Stepwise swaps in a minibinder against a TfoX N-terminal domain-containing protein

The target is a TfoX N-terminal domain-containing protein from Saccharophagus degradans.

Target sequence: MAFDTALVNRLRTHFDGRDDIIEKRMFGGMAFMLGGHMCVGVLNDALVARIGPDQHKESLASMYASPFDYTGKPLNGFVYVAPEGISTDNDLADWVSKCEGFVFTLPPKH

Starting binder sequence: MITLKEFLKELKERAEEQPDADIKFAYVWAMFAIIRYYEKANSIEEKIKALDEEIKEEEEEMEEDEDKEEQKEVINALKELKKKLEEELKQ

Folding the sequences together gives this model.
Amino acid sequence: MAFDTALVNRLRTHFDGRDDIIEKRMFGGMAFMLGGHMCVGVLNDALVARIGPDQHKESLASMYASPFDYTGKPLNGFVYVAPEGISTDNDLADWVSKCEGFVFTLPPKH
Amino acid sequence: MITLKEFLKELKERAEEQPDADIKFAYVWAMFAIIRYYEKANSIEEKIKALDEEIKEEEEEMEEDEDKEEQKEVINALKELKKKLEEELKQ
């Protein structure tokens, strides 16, 4: 199964000129790593967003965000954003900015 | 035969044992892939084939990436579960 290449290209455009972003393909999806940490990713047509524990409850209040889990126990600090929630580039950038803000607080791995 | 529910429960339990959030993330990410294969496959043989193809694809990606510890852990778990499916098929 492939990830949505159009969404990946939108993320590439958002990150254009960044030296600290590395793309990492994994299990049929694409992850964008910041400082060695997962920041955002693409699975199928949706955004996987690492917004961190402090933003978790607030992020789930969005109509288009859902828990990132398949067994009823969500991974804390991660949400899955449906295509409707990232339909505009501004909506996408807002989600990505939340993720960057969180990951920036983490000690870099590289 | 391992059901999808049991398969996901096994991966979730392994993910919960991990102290590193990036490794936990890799396990949850792999659950998405497994659901895709179960939705596409109509037989246990098709599930085994699809899983084997995914494992091979990931192993090829690892050869080109220096830091794949997260995926390696998950790939080993998928191989273990594939073996269980193969044993069920032999009966």

All structures and binding effects described here are computed estimates that only experiments could confirm.

Step 1. The D20W/D65E variant is predicted to bind the target worse than the starting binder, which is the initial template. In the template, the binder's loop residue Asp20 forms a salt bridge with target Lys109, while Asp65, in another loop, has no lasting partner. The variant cannot be placed reliably on the target, so its contacts are unknown. Replacing a carboxylate with a bulky, neutral indole seems more disruptive than lengthening an idle acidic side chain, but the two swaps are not tested apart. The template is unchanged.

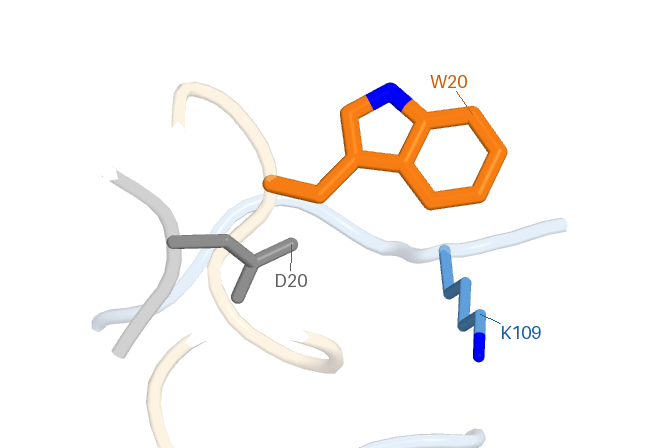
The D20W swap with target Lys109, showing the old side chain in gray, the new one in orange and target residues in blue. These views use one predicted model apiece and draw its polar contacts as dashes; the discussion ignores those that don't recur across predictions.

Step 2. In terms of predicted binding, L78R is a step backward from the template. Leu78, in the binder's fourth helix, rests against target Phe27, a loop residue that is also surrounded by binder Ala30, Val74 and Ile75. With arginine in its place, no dependable binding arrangement emerges. A long, charged side chain probably suits this greasy pocket poorly, and it may also disturb the way the binder's helices fit together. Leu78 stays.

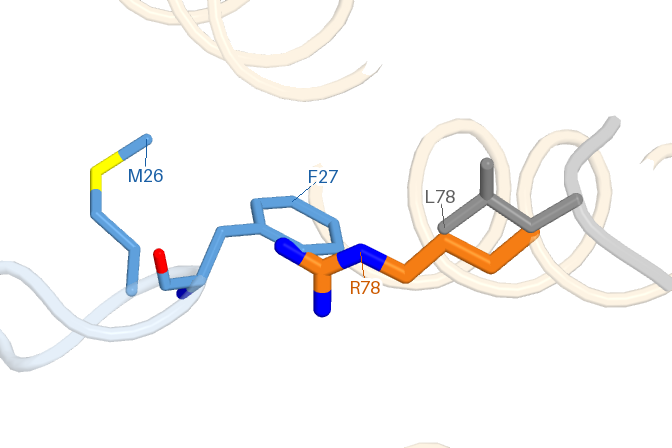
The L78R swap near target Met26 and Phe27, with the variant superimposed on the earlier design's pose.

Step 3. The K9L/D65Y double swap boosts predicted affinity for the target. Position 9, in the binder's first helix, makes no consistent contact as either lysine or leucine. At position 65, however, tyrosine reaches a target strand that aspartate did not engage, lying against Lys24 and hydrogen bonding to the backbone of Arg25. Salt bridges also appear from binder Glu16 to target Lys73 and from binder Glu64 to target Arg25, although binder Val28 and Glu61 give up some packing. The tyrosine is the more visible explanation, but an indirect contribution from Leu9 cannot be excluded. Both swaps enter the template.

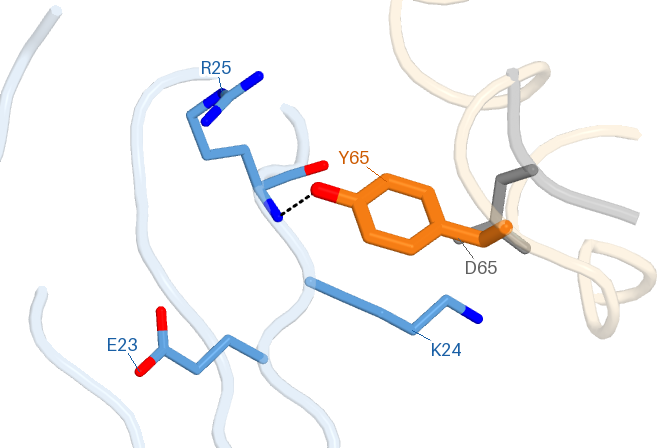
The D65Y swap beside target Glu23, Lys24 and Arg25.

Step 4. R36Q probably impairs binding, according to the prediction. Arg36, in the binder's second helix, only grazes target Ala2, Phe27 and Gly28, whereas glutamine hydrogen bonds to target Asn44 and Tyr80. That looks attractive locally, but elsewhere binder Glu16 loses its salt bridge to target Lys73, and binder Lys24 comes away from target Leu75. Fresh packing by binder Val28, Glu61 and Leu78 apparently does not compensate. New hydrogen bonds have to be weighed against changes across the whole interface. The template keeps Arg36.

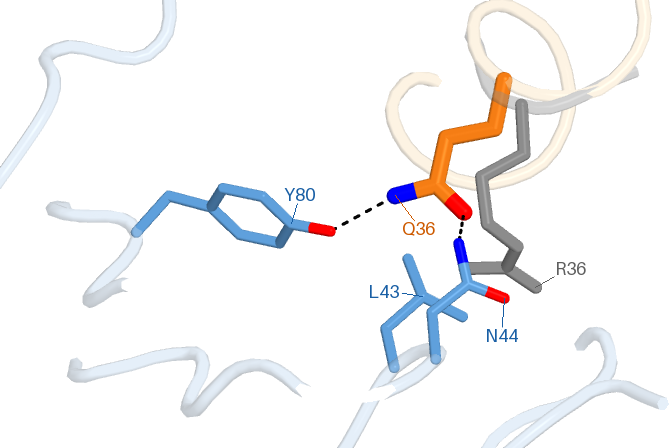
The R36Q swap with target Leu43, Asn44 and Tyr80, with the old binder superimposed on the new pose.

Step 5. The K12S/Y65N variant is expected to be a weaker binder than the template. Lys12, in the binder's first helix, lies along target Tyr70 and Lys73, while the short serine just brushes target Thr71. Asn65 still meets target Lys24 but lacks the tyrosine's hydrogen bond to the Arg25 backbone, which now bonds to binder Gln71 instead. The bridge from binder Glu16 to target Lys73 also disappears. Both swaps shorten a side chain that was in contact with the target, so lost reach at either site could be responsible. Neither is kept.

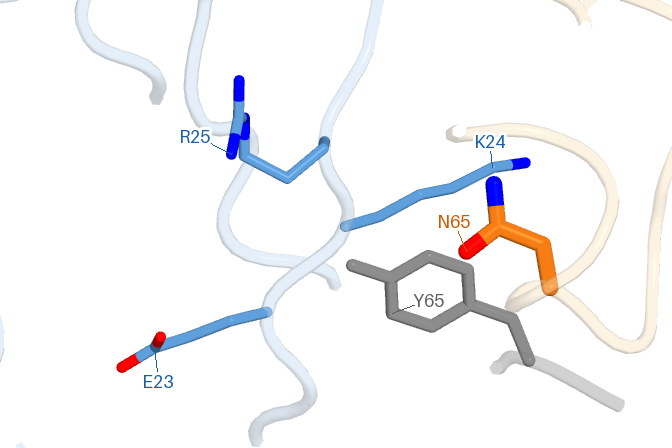
The Y65N swap beside target Glu23, Lys24 and Arg25.

Step 6. The K12Q/F32N variant is predicted to bind the target better. Gln12 preserves the contact with target Tyr70 and adds a hydrogen bond to target Thr71. It also removes a positive charge next to target Lys73, which may ease repulsion. In the binder's second helix, Phe32 touched target Leu43 and Phe68. The smaller Asn32 retains only Leu43, but binder Trp29 picks up Phe68, so that ring remains covered. Binder Phe25 loses touch with target Leu75. The gain cannot be assigned to either swap alone, and both join the template.

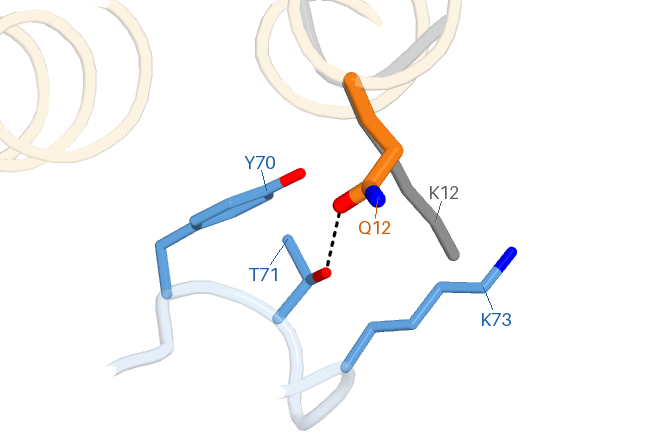
The K12Q swap with target Tyr70, Thr71 and Lys73.

Step 7. In terms of modelled binding, A30D/Y65F is a large step backward. Ala30, in the binder's second helix, sits snugly against target Phe27, and aspartate hardly reaches that ring. Phe65, which lacks the tyrosine hydroxyl, holds neither target Lys24 nor the Arg25 backbone. Binder Glu64 also loses its salt bridge to target Arg25, and new backbone hydrogen bonds elsewhere do not rescue the variant. A charge in a nonpolar pocket and a missing hydroxyl are both plausible causes. The template retains Ala30 and Tyr65.

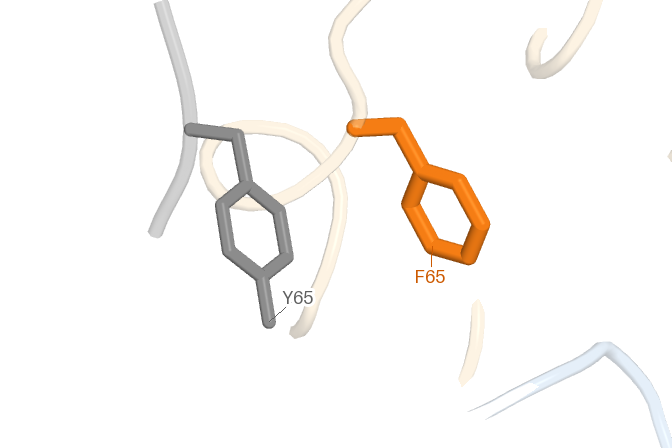
The Y65F swap, with the old binder superimposed on the new pose and no target residue near enough to draw.

Step 8. The W29R/A30R double swap severely compromises predicted affinity. Trp29, in the binder's second helix, fills a broad hydrophobic site formed by target Met26, Gly29, Met30, Ala31, Gly41, Val42, Leu43, Val48 and Phe68. Next to it, Ala30 contacts target Phe27. With arginine at both positions, the modelling finds no convincing complex. Adjacent positive charges are probably hard to bury here, and a flexible arginine cannot reproduce the wide, flat face of an indole. The template stands.

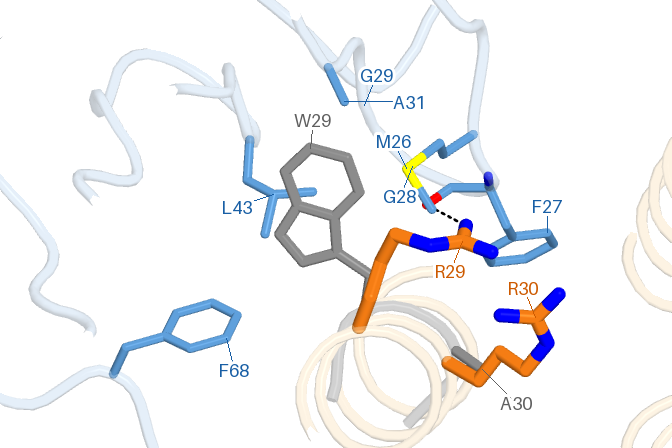
The W29R/A30R swaps with target Met26, Phe27, Gly28, Gly29, Ala31, Leu43 and Phe68.

Step 9. A26Y/E70Y probably weakens binding in the model. Ala26, in the binder's second helix, is only marginally in contact with target Met26 and Phe27, and tyrosine engages both more fully. In the fourth helix, however, Glu70 forms salt bridges with target Lys24 and Lys109, and its tyrosine replacement finds no stable partner. Nearby, binder Glu64 and Asp67 lose their links to target Arg25 and Lys24. The lost charge pairing may outweigh the added packing, though the larger residue at position 26 could itself shift the fit. Both swaps are dropped.

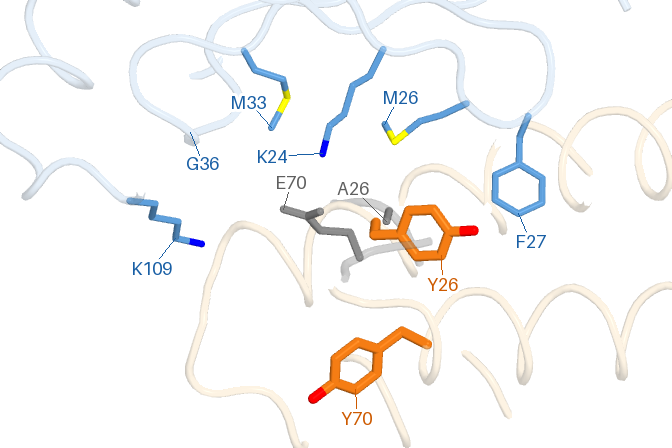
The A26Y/E70Y swaps with target Lys24, Met26, Phe27, Met33, Gly36 and Lys109.

Step 10. The K24I/W29L variant is computed to be a weaker binder than the template. In the binder's second helix, isoleucine at position 24 keeps the lysine's contact with target Leu75 and adds target Phe78. Leu29 reaches only target Met26, Gly29 and Leu43, leaving much of the tryptophan's site empty. The binder's first helix gains contacts with target Tyr70 and Lys73, while the second loses some with Phe68 and Tyr70. This suggests that position 29 needs size as well as hydrophobicity, although K24I is not tested alone. The template is unchanged.

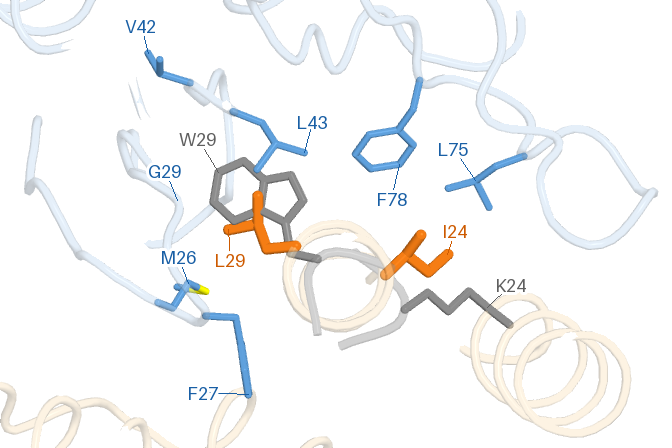
The K24I/W29L swaps with target Met26, Phe27, Gly29, Val42, Leu43, Leu75 and Phe78.

Step 11. The D22L/V28R variant is predicted to bind the target worse. Both positions lie in the binder's second helix. Asp22 anchors a polar network, with hydrogen bonds to target His37 and the Met38 backbone and salt bridges to target Arg50 and Lys109. Leucine trades all of this for nonpolar contact with target Met33 and Met38. Arg28 keeps the valine's contacts with target Phe68 and Tyr70, adds Leu75 and hydrogen bonds to the Lys73 backbone. Since position 28 gains contacts, the missing carboxylate at position 22 is the likelier cause. Neither swap is carried forward.

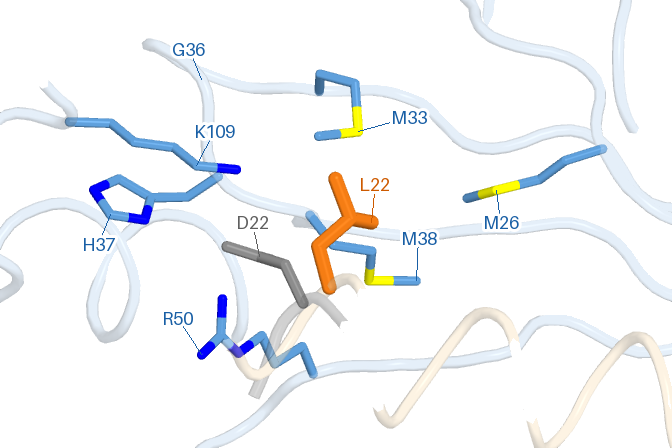
The D22L swap with target Met26, Met33, Gly36, His37, Met38, Arg50 and Lys109.

Step 12. In terms of predicted binding, Y38F is an improvement over the template. Position 38, in the binder's second helix, has no persistent contact with the target before or after the hydroxyl is removed. Elsewhere, binder Asn32 gains a hydrogen bond to target Asn44 and binder Arg36 settles against target Ala2, while binder Trp29 loses target Val42. Because this swap comes alone, it earns the credit. Its effect appears indirect, perhaps a small adjustment in how the helix sits. Phe38 becomes part of the template.

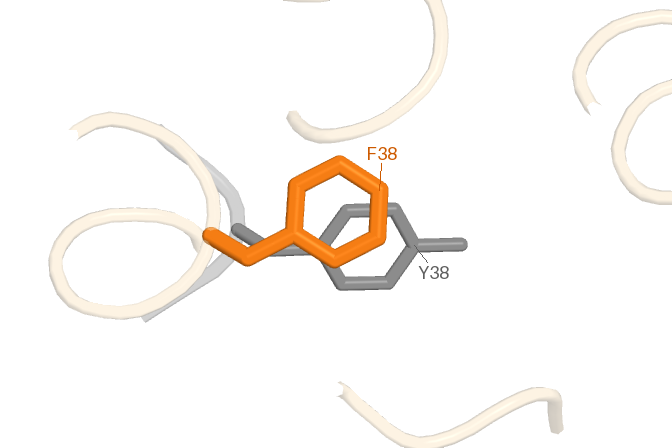
The Y38F swap, with no target residue near enough to draw.

Step 13. The L8D/Q71N double swap sharply reduces expected affinity. Leu8, in the binder's first helix, only skims target Tyr70 and Thr71, whereas aspartate contacts both and hydrogen bonds to Tyr70. In the fourth helix, Asn71 keeps the glutamine's hydrogen bond to target Lys24 but no longer reaches target Met26. Binder Leu9 and Gln12 lose packing against target Thr71, while binder Asn32 gains hydrogen bonds. These mixed changes do not readily explain so large a drop. One possibility is that aspartate, a poor helix former, unsettles the first helix. The template keeps Leu8 and Gln71.

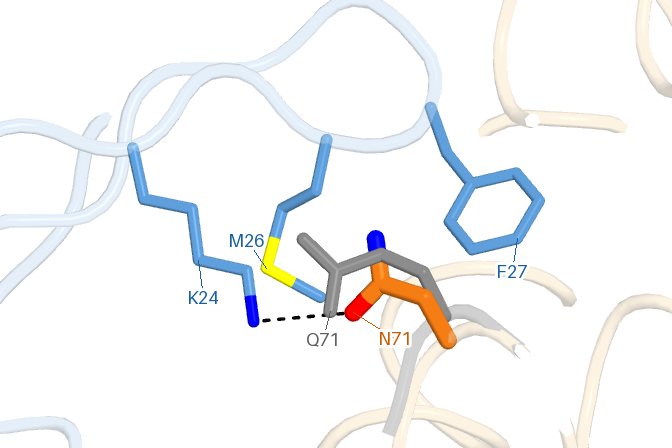
The Q71N swap with target Lys24, Met26 and Phe27.

Step 14. E16R/N32V probably impairs binding greatly, by the computed estimate. Glu16, in the binder's first helix, pairs with target Lys73, and arginine turns that attraction into a close approach of like charges. Val32 keeps target Leu43 and adds Tyr70, but cannot make the asparagine's hydrogen bond to target Asn44. Binder Phe25, Val28 and Trp29 also lose contact with target Met26, Tyr70 and Phe68, respectively. Charge repulsion is a natural suspect, though the valine may share the blame. Both swaps are set aside.

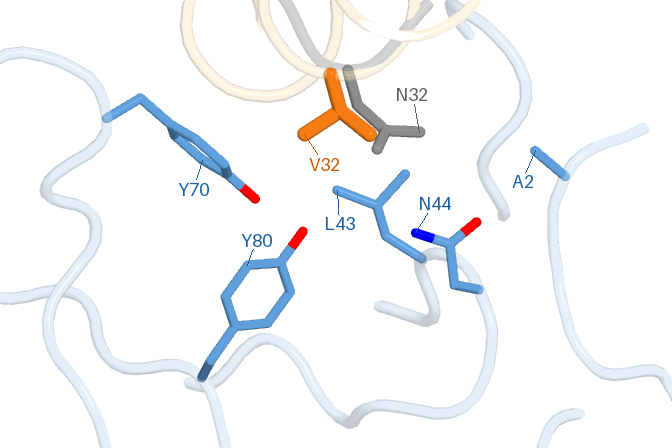
The N32V swap with target Ala2, Leu43, Asn44, Tyr70 and Tyr80.

Step 15. The Y37A/E57K variant is predicted to be a stronger binder than the template. Position 37, in the binder's second helix, stays clear of the target as either residue. In the third helix, Glu57 has no regular partner in this template, and lysine comes only lightly against target Gly28. Binder Gln71 gains packing against target Lys24, while binder Glu58 loses it with target Met26. Such small changes do not account for the gain, which may arise within the binder itself. Both swaps enter the template.

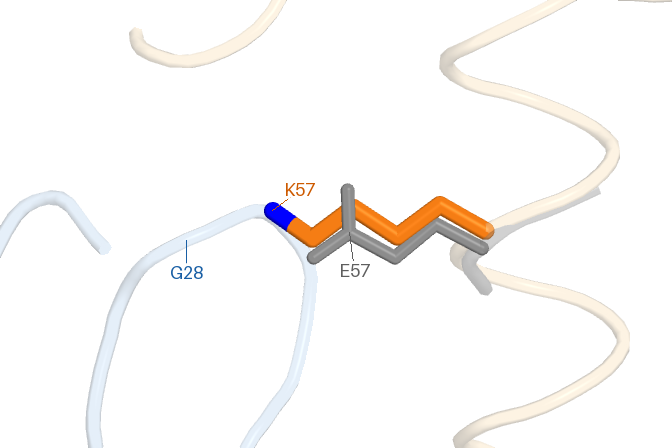
The E57K swap near target Gly28.

Step 16. The E61V/D67N variant is predicted to bind the target about as well as the template. Glu61, in the binder's third helix, makes only glancing contact with target Arg25 and Met26, and valine sits more closely against Arg25. The binder's loop residue 67 hydrogen bonds to target Lys24 through its backbone, so asparagine serves as aspartate did. Binder Gln71 loses its packing against target Lys24 and Met26, which may offset the valine's contribution. With no clear gain, the template stays.

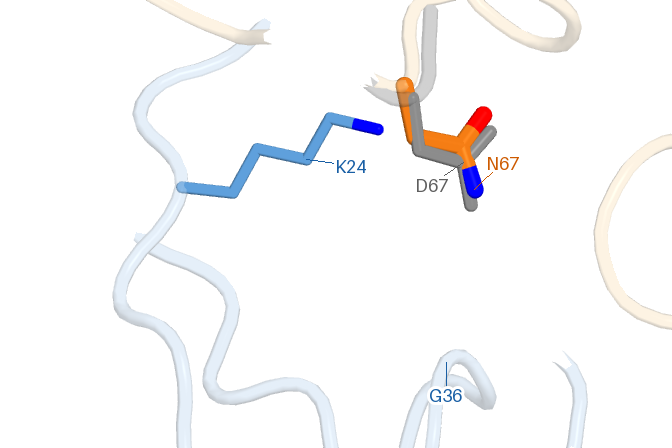
The D67N swap with target Lys24 and Gly36.

The best design overall is the template from step 15, which carries K9L/K12Q/F32N/Y37A/Y38F/E57K/D65Y. It is predicted to bind far better than the starting binder, and its interface is modelled with confidence.

Final binder sequence: MITLKEFLLELQERAEEQPDADIKFAYVWAMNAIIRAFEKANSIEEKIKALDEEIKKEEEEMEEYEDKEEQKEVINALKELKKKLEEELKQ

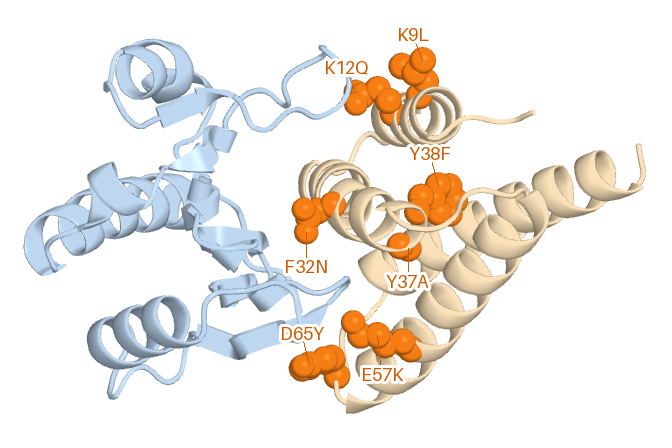
The whole final complex, with the target in pale blue, the binder in pale orange and the side chains that differ from the start as orange spheres.

For this target, the predictions favor a hydrophobic center supplied by the binder's second helix. Trp29 provides a large aromatic face for the site around target Met26, Leu43, Val48 and Phe68, with binder Phe25 and Val28 covering neighboring surface. Target Phe27 is best surrounded by nonpolar side chains, including the small Ala30 and the larger Val74 and Ile75, with leucine retained nearby at position 78.

Around that center, the favored designs meet the target's positive charges with acids. Binder Asp22 pairs with target Arg50 and Lys109, Asp20 with Lys109, Glu70 with Lys24 and Lys109, Glu16 with Lys73, and Glu64 with Arg25. Neutral hydrogen bonders complete the rim: binder Gln12 meets target Thr71, Asn32 meets Asn44, Gln71 meets Lys24, and Tyr65 reaches the Arg25 backbone. Many of these preferences come from paired swaps, so the individual assignments remain inferences.

The predictions argue against placing charges in the hydrophobic center, shrinking Trp29, removing or reversing the acids that hold salt bridges, and giving up Arg36 for glutamine. They also suggest that positions with no direct contact, such as 38, are worth exploring, and that an extra local contact is of little use if the rest of the interface loosens.